# Side-chain replacements in an antibody Fv against a PadR family regulator

The target was a bacterial PadR family transcriptional regulator.

Target sequence: MSKPSRTPQLGEFERAVLLSVLGLGSGAYGVAVRNELEARLERSVSLGAVYTTLDRLEEKGFVSSRHGEPTPQRGGRAKKFFTVEGAGMEALEQSRRAADALWAMSPLRGTR

Starting Fv, numbered sequentially along each chain: VH: QVQLVQSGAELKKPGASVKLSCKASGYTSKHDFISWVKQATGQGLEWIGEIFPLLEFTYYNEKFKGRATLTADKSTSTAYMELRSLRSEDSAVYFCARSDSSRNYFIWGTGTTVTVSS VL: DIQMTQSPSSLSASVGDRVTITCKASDHNSYGLAWYQQKPGQAPRLLISGASNLRTGVPSRFSGSGTGKDYTLTISSLQPEDFATYYCQQYHAGLITFGGGTKVEIK

A model of the two together, with the target as the first chain:
Amino acid sequence: MSKPSRTPQLGEFERAVLLSVLGLGSGAYGVAVRNELEARLERSVSLGAVYTTLDRLEEKGFVSSRHGEPTPQRGGRAKKFFTVEGAGMEALEQSRRAADALWAMSPLRGTR
Amino acid sequence: QVQLVQSGAELKKPGASVKLSCKASGYTSKHDFISWVKQATGQGLEWIGEIFPLLEFTYYNEKFKGRATLTADKSTSTAYMELRSLRSEDSAVYFCARSDSSRNYFIWGTGTTVTVSS
Amino acid sequence: DIQMTQSPSSLSASVGDRVTITCKASDHNSYGLAWYQQKPGQAPRLLISGASNLRTGVPSRFSGSGTGKDYTLTISSLQPEDFATYYCQQYHAGLITFGGGTKVEIK
């Protein structure tokens, strides 16, 4: 199977999820990501939306996943952990550069 | 066989600043994180913060926030830590270390001794 | 907050002894744990990553185990070159935390 034929730009929520995974490191599972986003954005975040987005990011090759050890707290079910891949880091860098370029055109930059 | 080579020993007076360097030699990943760690004589290891040079992200241990500044120059594969308003308790060996995005473990640099005395 | 409790803080042992060092996280389990050896005047050396993964070039007498909060480093047969201080490390909730260290002294 060849690489995906399309590499869409990061949506706002995709970038937020990807940044949260990067910040959490090896502890990045769905609930942790949701909790991090809620804390940073100061608003409710759907766990379903987080997992849907993580699955899409994995399909794009921006994250990879593995299962951790089952825990009693989850009824013996293993947590699925995520890691940002090189392609995901490059997507974040491109998103950052695009934002910086747009801000450089801003009237606020002109008034320094 | 990547090595992180750090700058030489520093002798400083209280109130001064110091800027330490950490250069990667050999093959490194542009996706690596660089952390800084303090070890005072006879003491354990204390994490100062990290920088992700690709995105210019920094995170600091709250204890060092406001006094430590982490920077990096991607073109020279060099990371820097500046520590301001030095006090005698800042006397320590300072290590840089690299990790991947998991941050599960470090590969350590050579260390730089900073001595702060009046 | 997140802390690593490492024990013992020091121990004395003879060449050939089995040595066991433990680290306990103050909160729930984290993803893996690293073990380092540090000799005087040197940088820490990575021995074990992911709680149990022995790094290339590290003698097989070193082993690690544990999950959740409780982690163990074992030296199956202590050698003279194993005199050092040992540290555990975790990354959890955005923070790097080290154990307090265990100084292994040879009798």
């Amino acid at each position: 199977m060849s690489k995906p034929s399309r590499t869409p730009q990061l949506g706002e929520f995709e970038r937020a999820v990807l940044l949260s995974v990067l910040g959490l490191g090896s502890g990045a599972y769905g609930v942790a990501v949701r909790n991090e986003l809620e804390a940073r954005l100061e608003r409710s975040v759907s766990l379903g939306a987080v997992y849907t987005t993580l699955d899409r990011l994995e399909e794009k090759g921006f994250v990879s996943s593995r299962h951790g050890e089952p825990t009693p707290q989850r009824g013996g079910r293993a947590k699925k952990f995520f890691t940002v891949e090189g392609a995901g880091m490059e997507a974040l860098e491109q998103s950052r550069r695009a934002a910086d370029a747009l801000w450089a055109m801003s009237p606020l930059r002109g008034t320094r | 066989q990547v090595q992180l080579v750090q700058s030489g020993a520093e002798l400083k007076k209280p109130g001064a600043s110091v800027k330490l360097s950490c250069k990667a030699s050999g093959y490194t990943s542009k996706h690596d994180f660089i952390s800084w760690v303090k070890q005072a004589t006879g003491q354990g290891l204390e994490w100062i913060g990290e920088i992700f040079p690709l995105l210019e992200f920094t995170y600091y241990n709250e204890k060092f926030k406001g006094r430590a500044t982490l920077t990096a120059d991607k073109s020279t594969s060099t990371a820097y830590m500046e520590l301001r308003s030095l006090r005698s308790e800042d006397s320590a060996v300072y290590f840089c270390a690299r990790s991947d995005s998991s941050r599960n473990y470090f590969i350590w640099g050579t260390g730089t001794t900073v001595t702060v005395s009046s | 907050d997140i802390q690593m409790t490492q024990s013992p803080s020091s121990l004395s042992a003879s060449v050939g002894d089995r040595v066991t060092i433990t680290c306990k996280a103050s909160d729930h389990n984290s993803y893996g744990l690293a073990w380092y050896q540090q000799k005087p005047g040197q940088a820490p050396r990575l021995l074990i990553s992911g709680a149990s993964n022995l790094r290339t070039g590290v003698p097989s007498r070193f082993s690690g185990s544990g999950t959740g909060k409780d982690y163990t480093l074992t030296i199956s047969s202590l050698q003279p070159e194993d005199f050092a201080t040992y540290y555990c490390q975790q990354y959890h909730a955005g923070l790097i935390t080290f154990g307090g260290g265990t100084k292994v002294e040879i009798k």

All structures and effects were computed, not measured, with each outcome drawn from a comparison of predicted interfaces.

## 1. VH R103P and VL Y91H

The starting design served as the first baseline. Its VH Arg103, in CDR-H3, hydrogen-bonded to the backbone of target Leu22. VL Tyr91, in CDR-L3, bonded to the backbone of target Gly23 and lay against Leu24 and Gly25.

With proline and histidine in their places, computed binding went down sharply. The Fv could not be placed reliably. Proline donates no hydrogen bond and constrains a loop, but the paired replacements left the cause open.

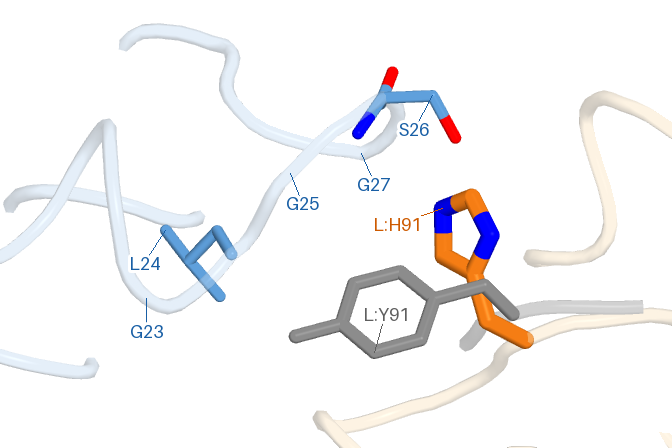
VL Y91H overlaid on the earlier pose near target Gly23 to Gly27, with the old side chain gray, the new one orange and target residues blue. These views use one predicted model apiece and draw its polar contacts as dashes; the text follows the consensus of the predictions, so the two can differ.

## 2. VH R103T

This candidate exchanged only the arginine that bonded to target Leu22, a helix residue.

It was predicted to bind far more weakly, and its position on the target was uncertain. Threonine's short, branched side chain probably could not stand in for arginine's long, charged one.

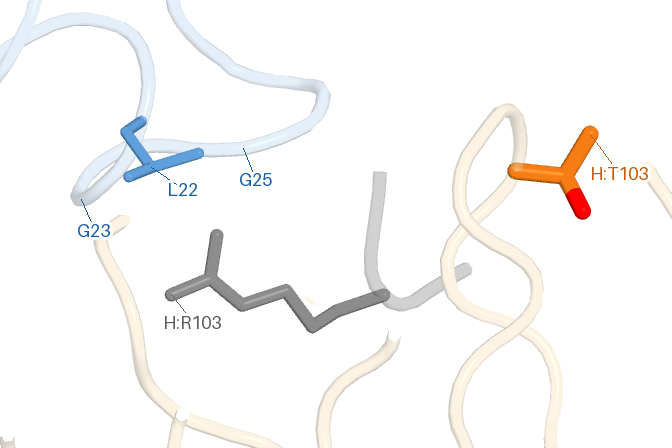
VH R103T overlaid on the earlier pose beside target Leu22, Gly23 and Gly25.

## 3. VH S102N

VH Ser102, also in CDR-H3, made a backbone-to-backbone hydrogen bond with Ser26 in a target loop.

The asparagine candidate came out ahead in the prediction and became the baseline. VH Asn102 kept that bond and also touched and hydrogen-bonded to Thr83 on a target strand. Its longer amide side chain apparently let one residue link loop and strand.

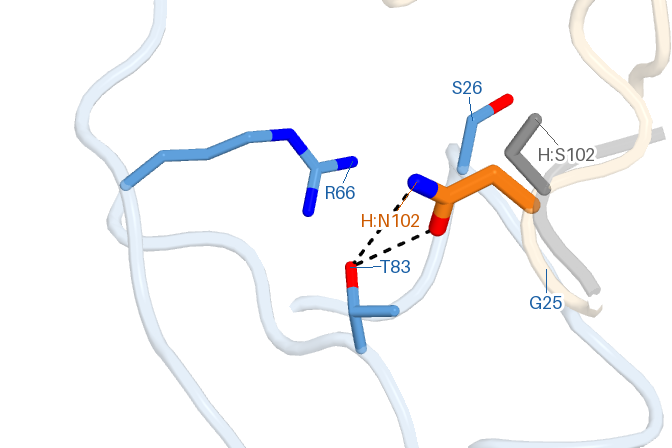
VH S102N with target Gly25, Ser26, Arg66 and Thr83.

## 4. VH R103G

Glycine removed the VH Arg103 side chain, at the position that bonded to target Leu22.

Computed binding fell steeply, and no dependable pose emerged. Losing the side chain, loosening CDR-H3, or both could have been responsible.

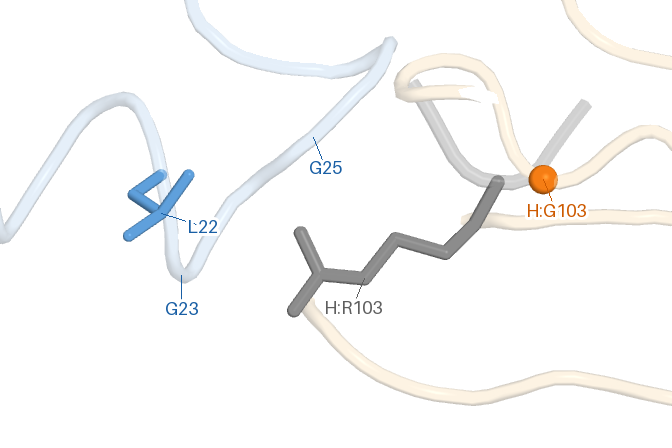
VH R103G overlaid on the earlier pose near target Leu22, Gly23 and Gly25.

## 5. VH K30N and VH R103N

VH Lys30, in CDR-H1, formed a salt bridge with target Glu90, while VH Arg103 held the Leu22 backbone. Both became asparagine.

The candidate finished far behind in the prediction, without a trustworthy pose. Two positive charges had gone at once, so the salt bridge's own worth remained unknown.

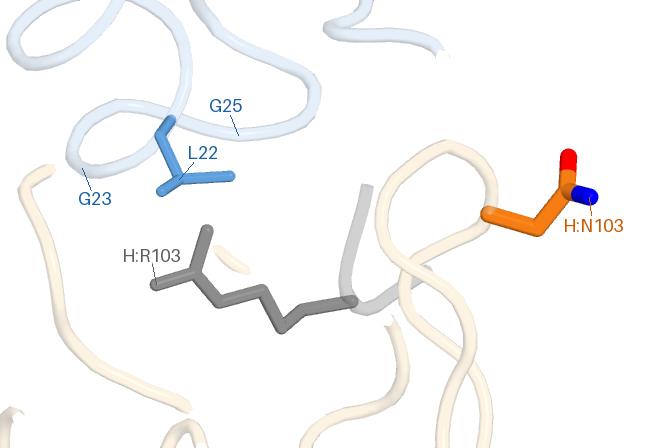
VH R103N overlaid on the earlier pose with target Leu22, Gly23 and Gly25.

## 6. VH R103Y

Tyrosine, large and able to donate a hydrogen bond, replaced the arginine bonded to target Leu22.

Predicted binding was much weaker, and the complex was again poorly defined. Bulk and a donor were seemingly insufficient in a rigid, neutral side chain.

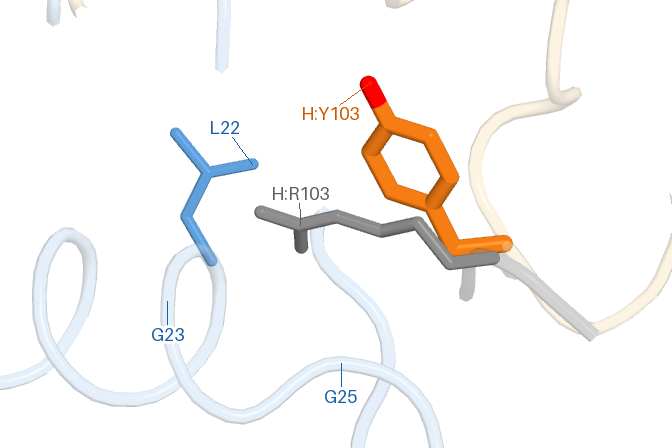
VH R103Y overlaid on the earlier pose next to target Leu22, Gly23 and Gly25.

## 7. VH H31Y and VL Y91H

VH His31, in CDR-H1, rested against Gly86 and Met89 on a target helix and hydrogen-bonded to Glu90. VL Tyr91 contacted target Gly23, Leu24 and Gly25.

Computed binding went up, and both replacements entered the baseline. VH Tyr31 retained histidine's contacts and added packing against Glu90, whereas VL His91 touched only Gly25. The larger VH ring may have covered the helix better, though neither replacement was tested alone. The result also suggested that proline had been the main problem in the first candidate.

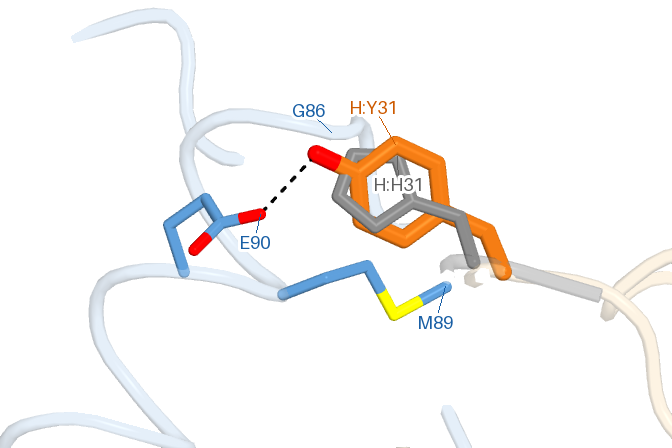
VH H31Y against target Gly86, Met89 and Glu90.

## 8. VH R103K and VL Y31I

VH Arg103 still bonded to target Leu22. VL Tyr31, in CDR-L1, now lay against target Ser26, Gly27 and Phe81 and hydrogen-bonded to Lys79.

This pair was predicted to bind far more weakly. VH Lys103 bonded to the Gly23 backbone instead, and VL Ile31 only grazed Ser26 and Arg66. VH Lys30 switched from Glu90 to Glu93, and VH Tyr31 lost its Gly86 contact and Glu90 bond. Keeping the charge did not preserve the arrangement, although losing the VL ring and hydroxyl may have mattered as much.

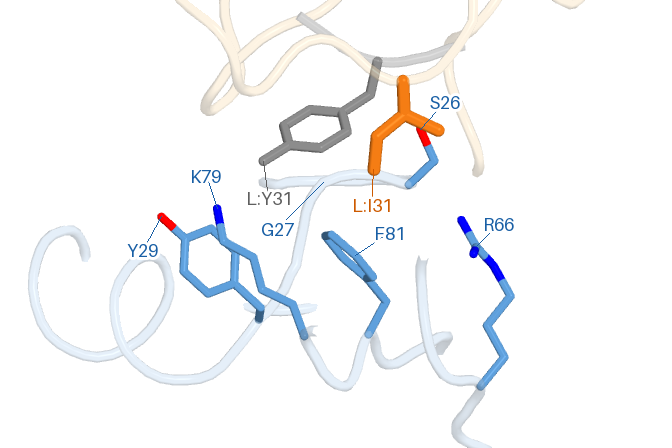
VL Y31I among target Ser26, Gly27, Tyr29, Arg66, Lys79 and Phe81.

## 9. VH Y31F and VH S101K

VH Tyr31 touched target Gly86, Met89 and Glu90, hydrogen-bonding to the last. VH Ser101, in CDR-H3, only skimmed target Leu22, Gly25, Thr83, Val84 and Met89.

The prediction put this candidate far behind. VH Phe31, lacking the hydroxyl, lost Glu90. VH Lys101 pressed against Thr83, Val84 and Met89 and bonded to the Val84 backbone. However, the VH Lys30 salt bridge, the VH Leu54 contact with Met89 and the backbone pairing of VH Asn102 with Ser26 disappeared. Lysine may have crowded its neighbors, but the two effects could not be separated.

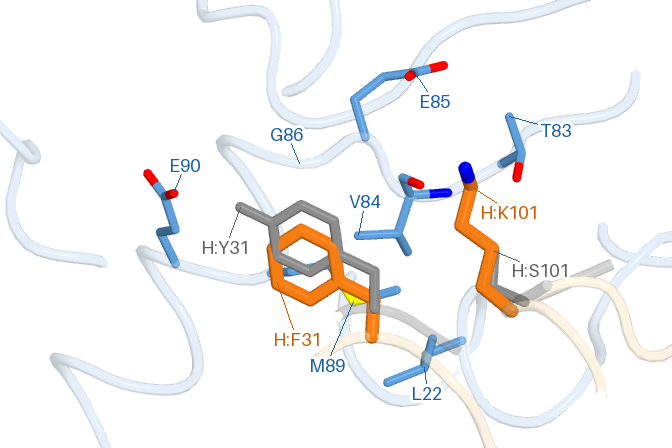
VH S101K and VH Y31F with target Leu22, Thr83 to Gly86, Met89 and Glu90.

## 10. VH N102T and VH R103Q

VH Asn102 linked target Ser26 and Thr83, and VH Arg103 bonded to Leu22.

Computed binding dropped a long way. The pose shifted, with VH Lys30 and VH Tyr31 trading their Glu90 bonds for Glu93, and VH Thr102 found no lasting contact. VH Gln103 still bonded to the Leu22 backbone, so that bond alone apparently could not hold the Fv in position.

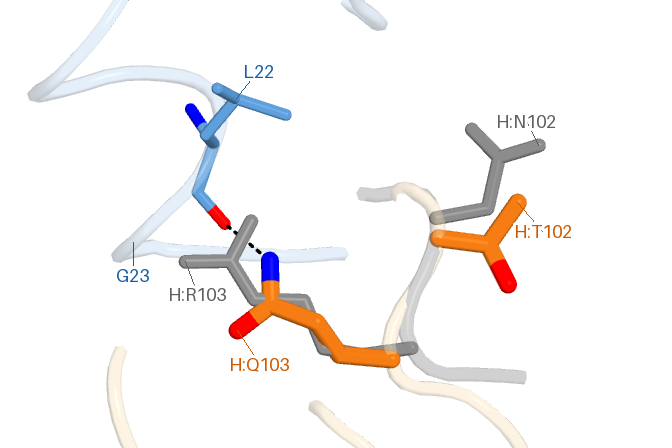
VH N102T and VH R103Q near target Leu22 and Gly23, with the old binder overlaid on the new pose.

## 11. VH Y31E

Glutamate replaced the ring that covered target Gly86, Met89 and Glu90 and hydrogen-bonded to Glu90.

Much weaker binding was predicted. VH Glu31 touched only Met89, and both the VH Lys30 salt bridge and the VL Tyr31 bond to Lys79 were lost. Repulsion from Glu90, together with reduced packing, was the likely cause.

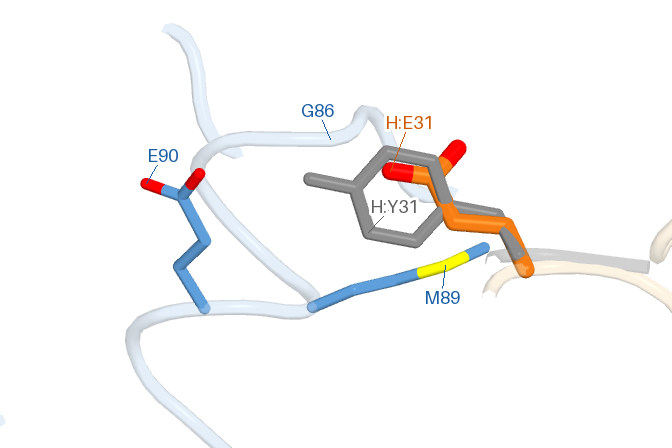
VH Y31E beside target Gly86, Met89 and Glu90.

## 12. VL N29M and VL H91Q

VL Asn29, in CDR-L1, brushed target Tyr29 and Lys79, while VL His91 sat against Gly25.

Computed binding was essentially unchanged, and the baseline stood. VL Met29 made no persistent contact. VL Gln91 hydrogen-bonded to Ser26 and the Leu24 backbone, but VL Tyr31 lost its bond to Lys79. Gains and losses may have cancelled.

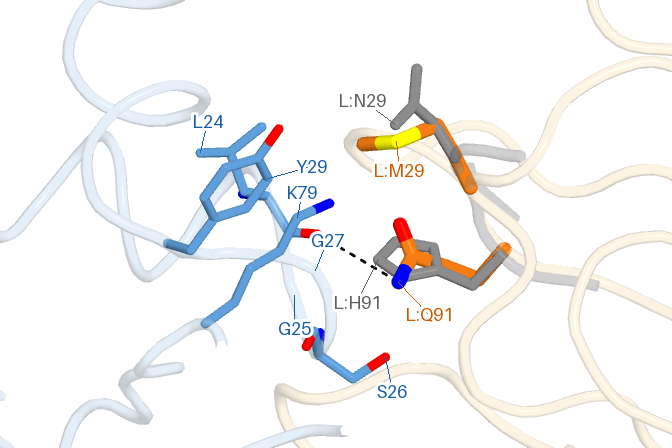
VL H91Q and VL N29M with target Leu24 to Gly27, Tyr29 and Lys79.

## 13. VH F57E

VH Phe57, in CDR-H2, had touched target Leu19 at the start but now made only glancing contact with Gly23.

The candidate came out far behind in the prediction. VH Glu57 scarcely reached Arg96. VH Arg103 gained contacts with Gly23, while VH Asn102 lost its backbone pairing with Ser26 and its Thr83 bond, and VL Tyr31 released Lys79. The ring's own contacts did not explain so large a loss; it may have supported neighboring loops.

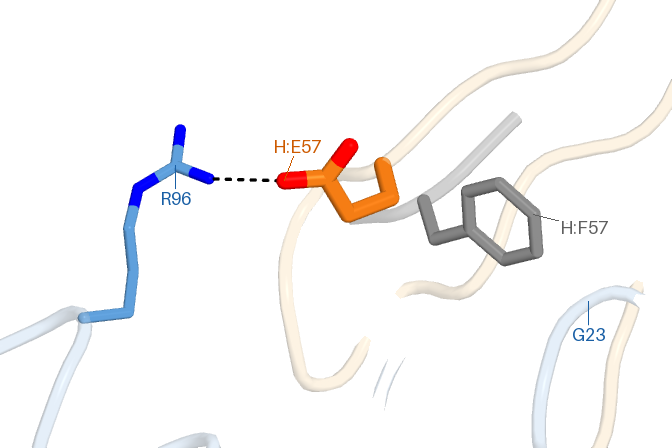
VH F57E with target Gly23 and Arg96.

## 14. VH L54M

VH Leu54, in CDR-H2, nestled against target Met89 and Glu93.

With methionine, the candidate drew level in the prediction and was not carried forward. VH Met54 kept both contacts and added Glu90, suggesting that either aliphatic side chain suited this helix face.

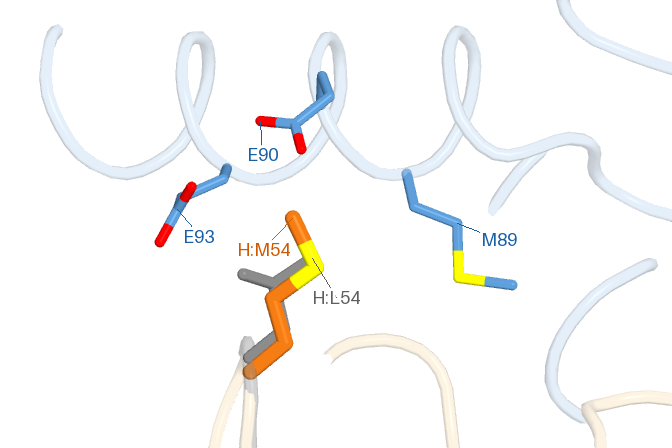
VH L54M against target Met89, Glu90 and Glu93.

## 15. VH L55H and VH N102D

VH Leu55, in CDR-H2, contacted target Leu92 and Glu93, and its backbone bonded to Arg96. VH Asn102 bridged target Ser26 and Thr83.

Computed binding went down greatly, leaving no credible pose. Histidine brought polarity to a hydrophobic contact, and aspartate swapped an amide donor for a negative charge. Either could have been responsible.

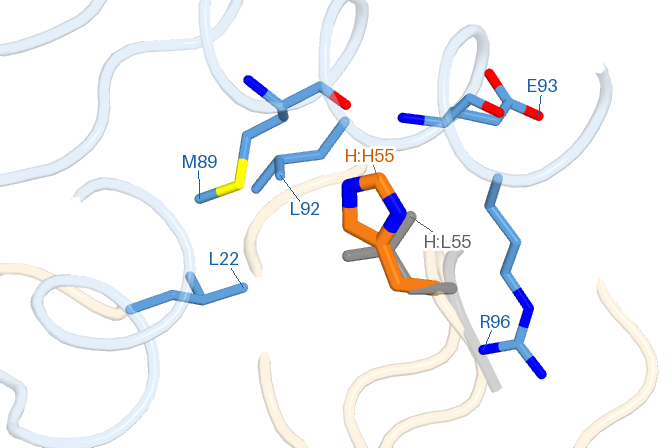
VH L55H overlaid on the earlier pose near target Leu22, Met89, Leu92, Glu93 and Arg96.

## What the predictions favored

The best design was candidate 7, carrying VH H31Y, VH S102N and VL Y91H. It had a confidently modelled interface and was predicted to bind far more tightly than the starting Fv.

Final sequence: VH: QVQLVQSGAELKKPGASVKLSCKASGYTSKYDFISWVKQATGQGLEWIGEIFPLLEFTYYNEKFKGRATLTADKSTSTAYMELRSLRSEDSAVYFCARSDSNRNYFIWGTGTTVTVSS VL: DIQMTQSPSSLSASVGDRVTITCKASDHNSYGLAWYQQKPGQAPRLLISGASNLRTGVPSRFSGSGTGKDYTLTISSLQPEDFATYYCQQHHAGLITFGGGTKVEIK

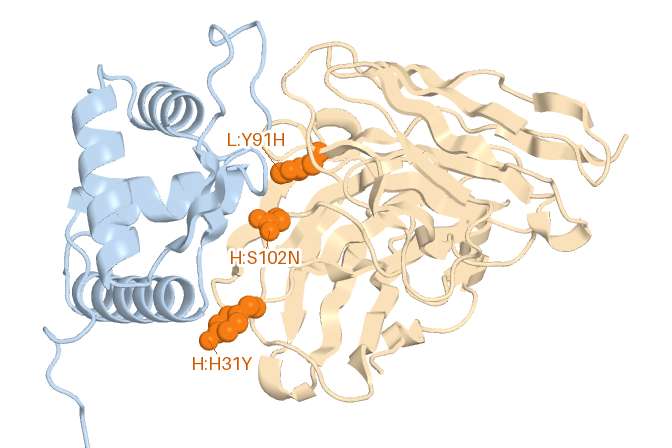
The whole final complex, with the target pale blue, the binder pale orange and side chains that differ from the start as orange spheres.

Around target Leu22, Ser26 and Thr83, the predictions favored arginine at VH 103 and asparagine at VH 102, with VH Asn104 also bonding to Ser26. Every candidate lacking VH Arg103 fell far behind, including three that changed nothing else.

Target Leu22, Met89 and Leu92 were met by hydrophobic side chains: VH Phe33, Phe52, Leu55 and either leucine or methionine at VH 54. Target Glu90 appeared to suit a positive charge at VH 30 and a hydrogen-bonding ring at VH 31. VL Tyr31 covered the target's Ser26 loop and Phe81, while VL 91 appeared tolerant of histidine or glutamine.

The clearest things to avoid were replacing VH Arg103 and placing glutamate at VH 31 or VH 57. Added contacts brought no predicted gain when established ones were lost elsewhere.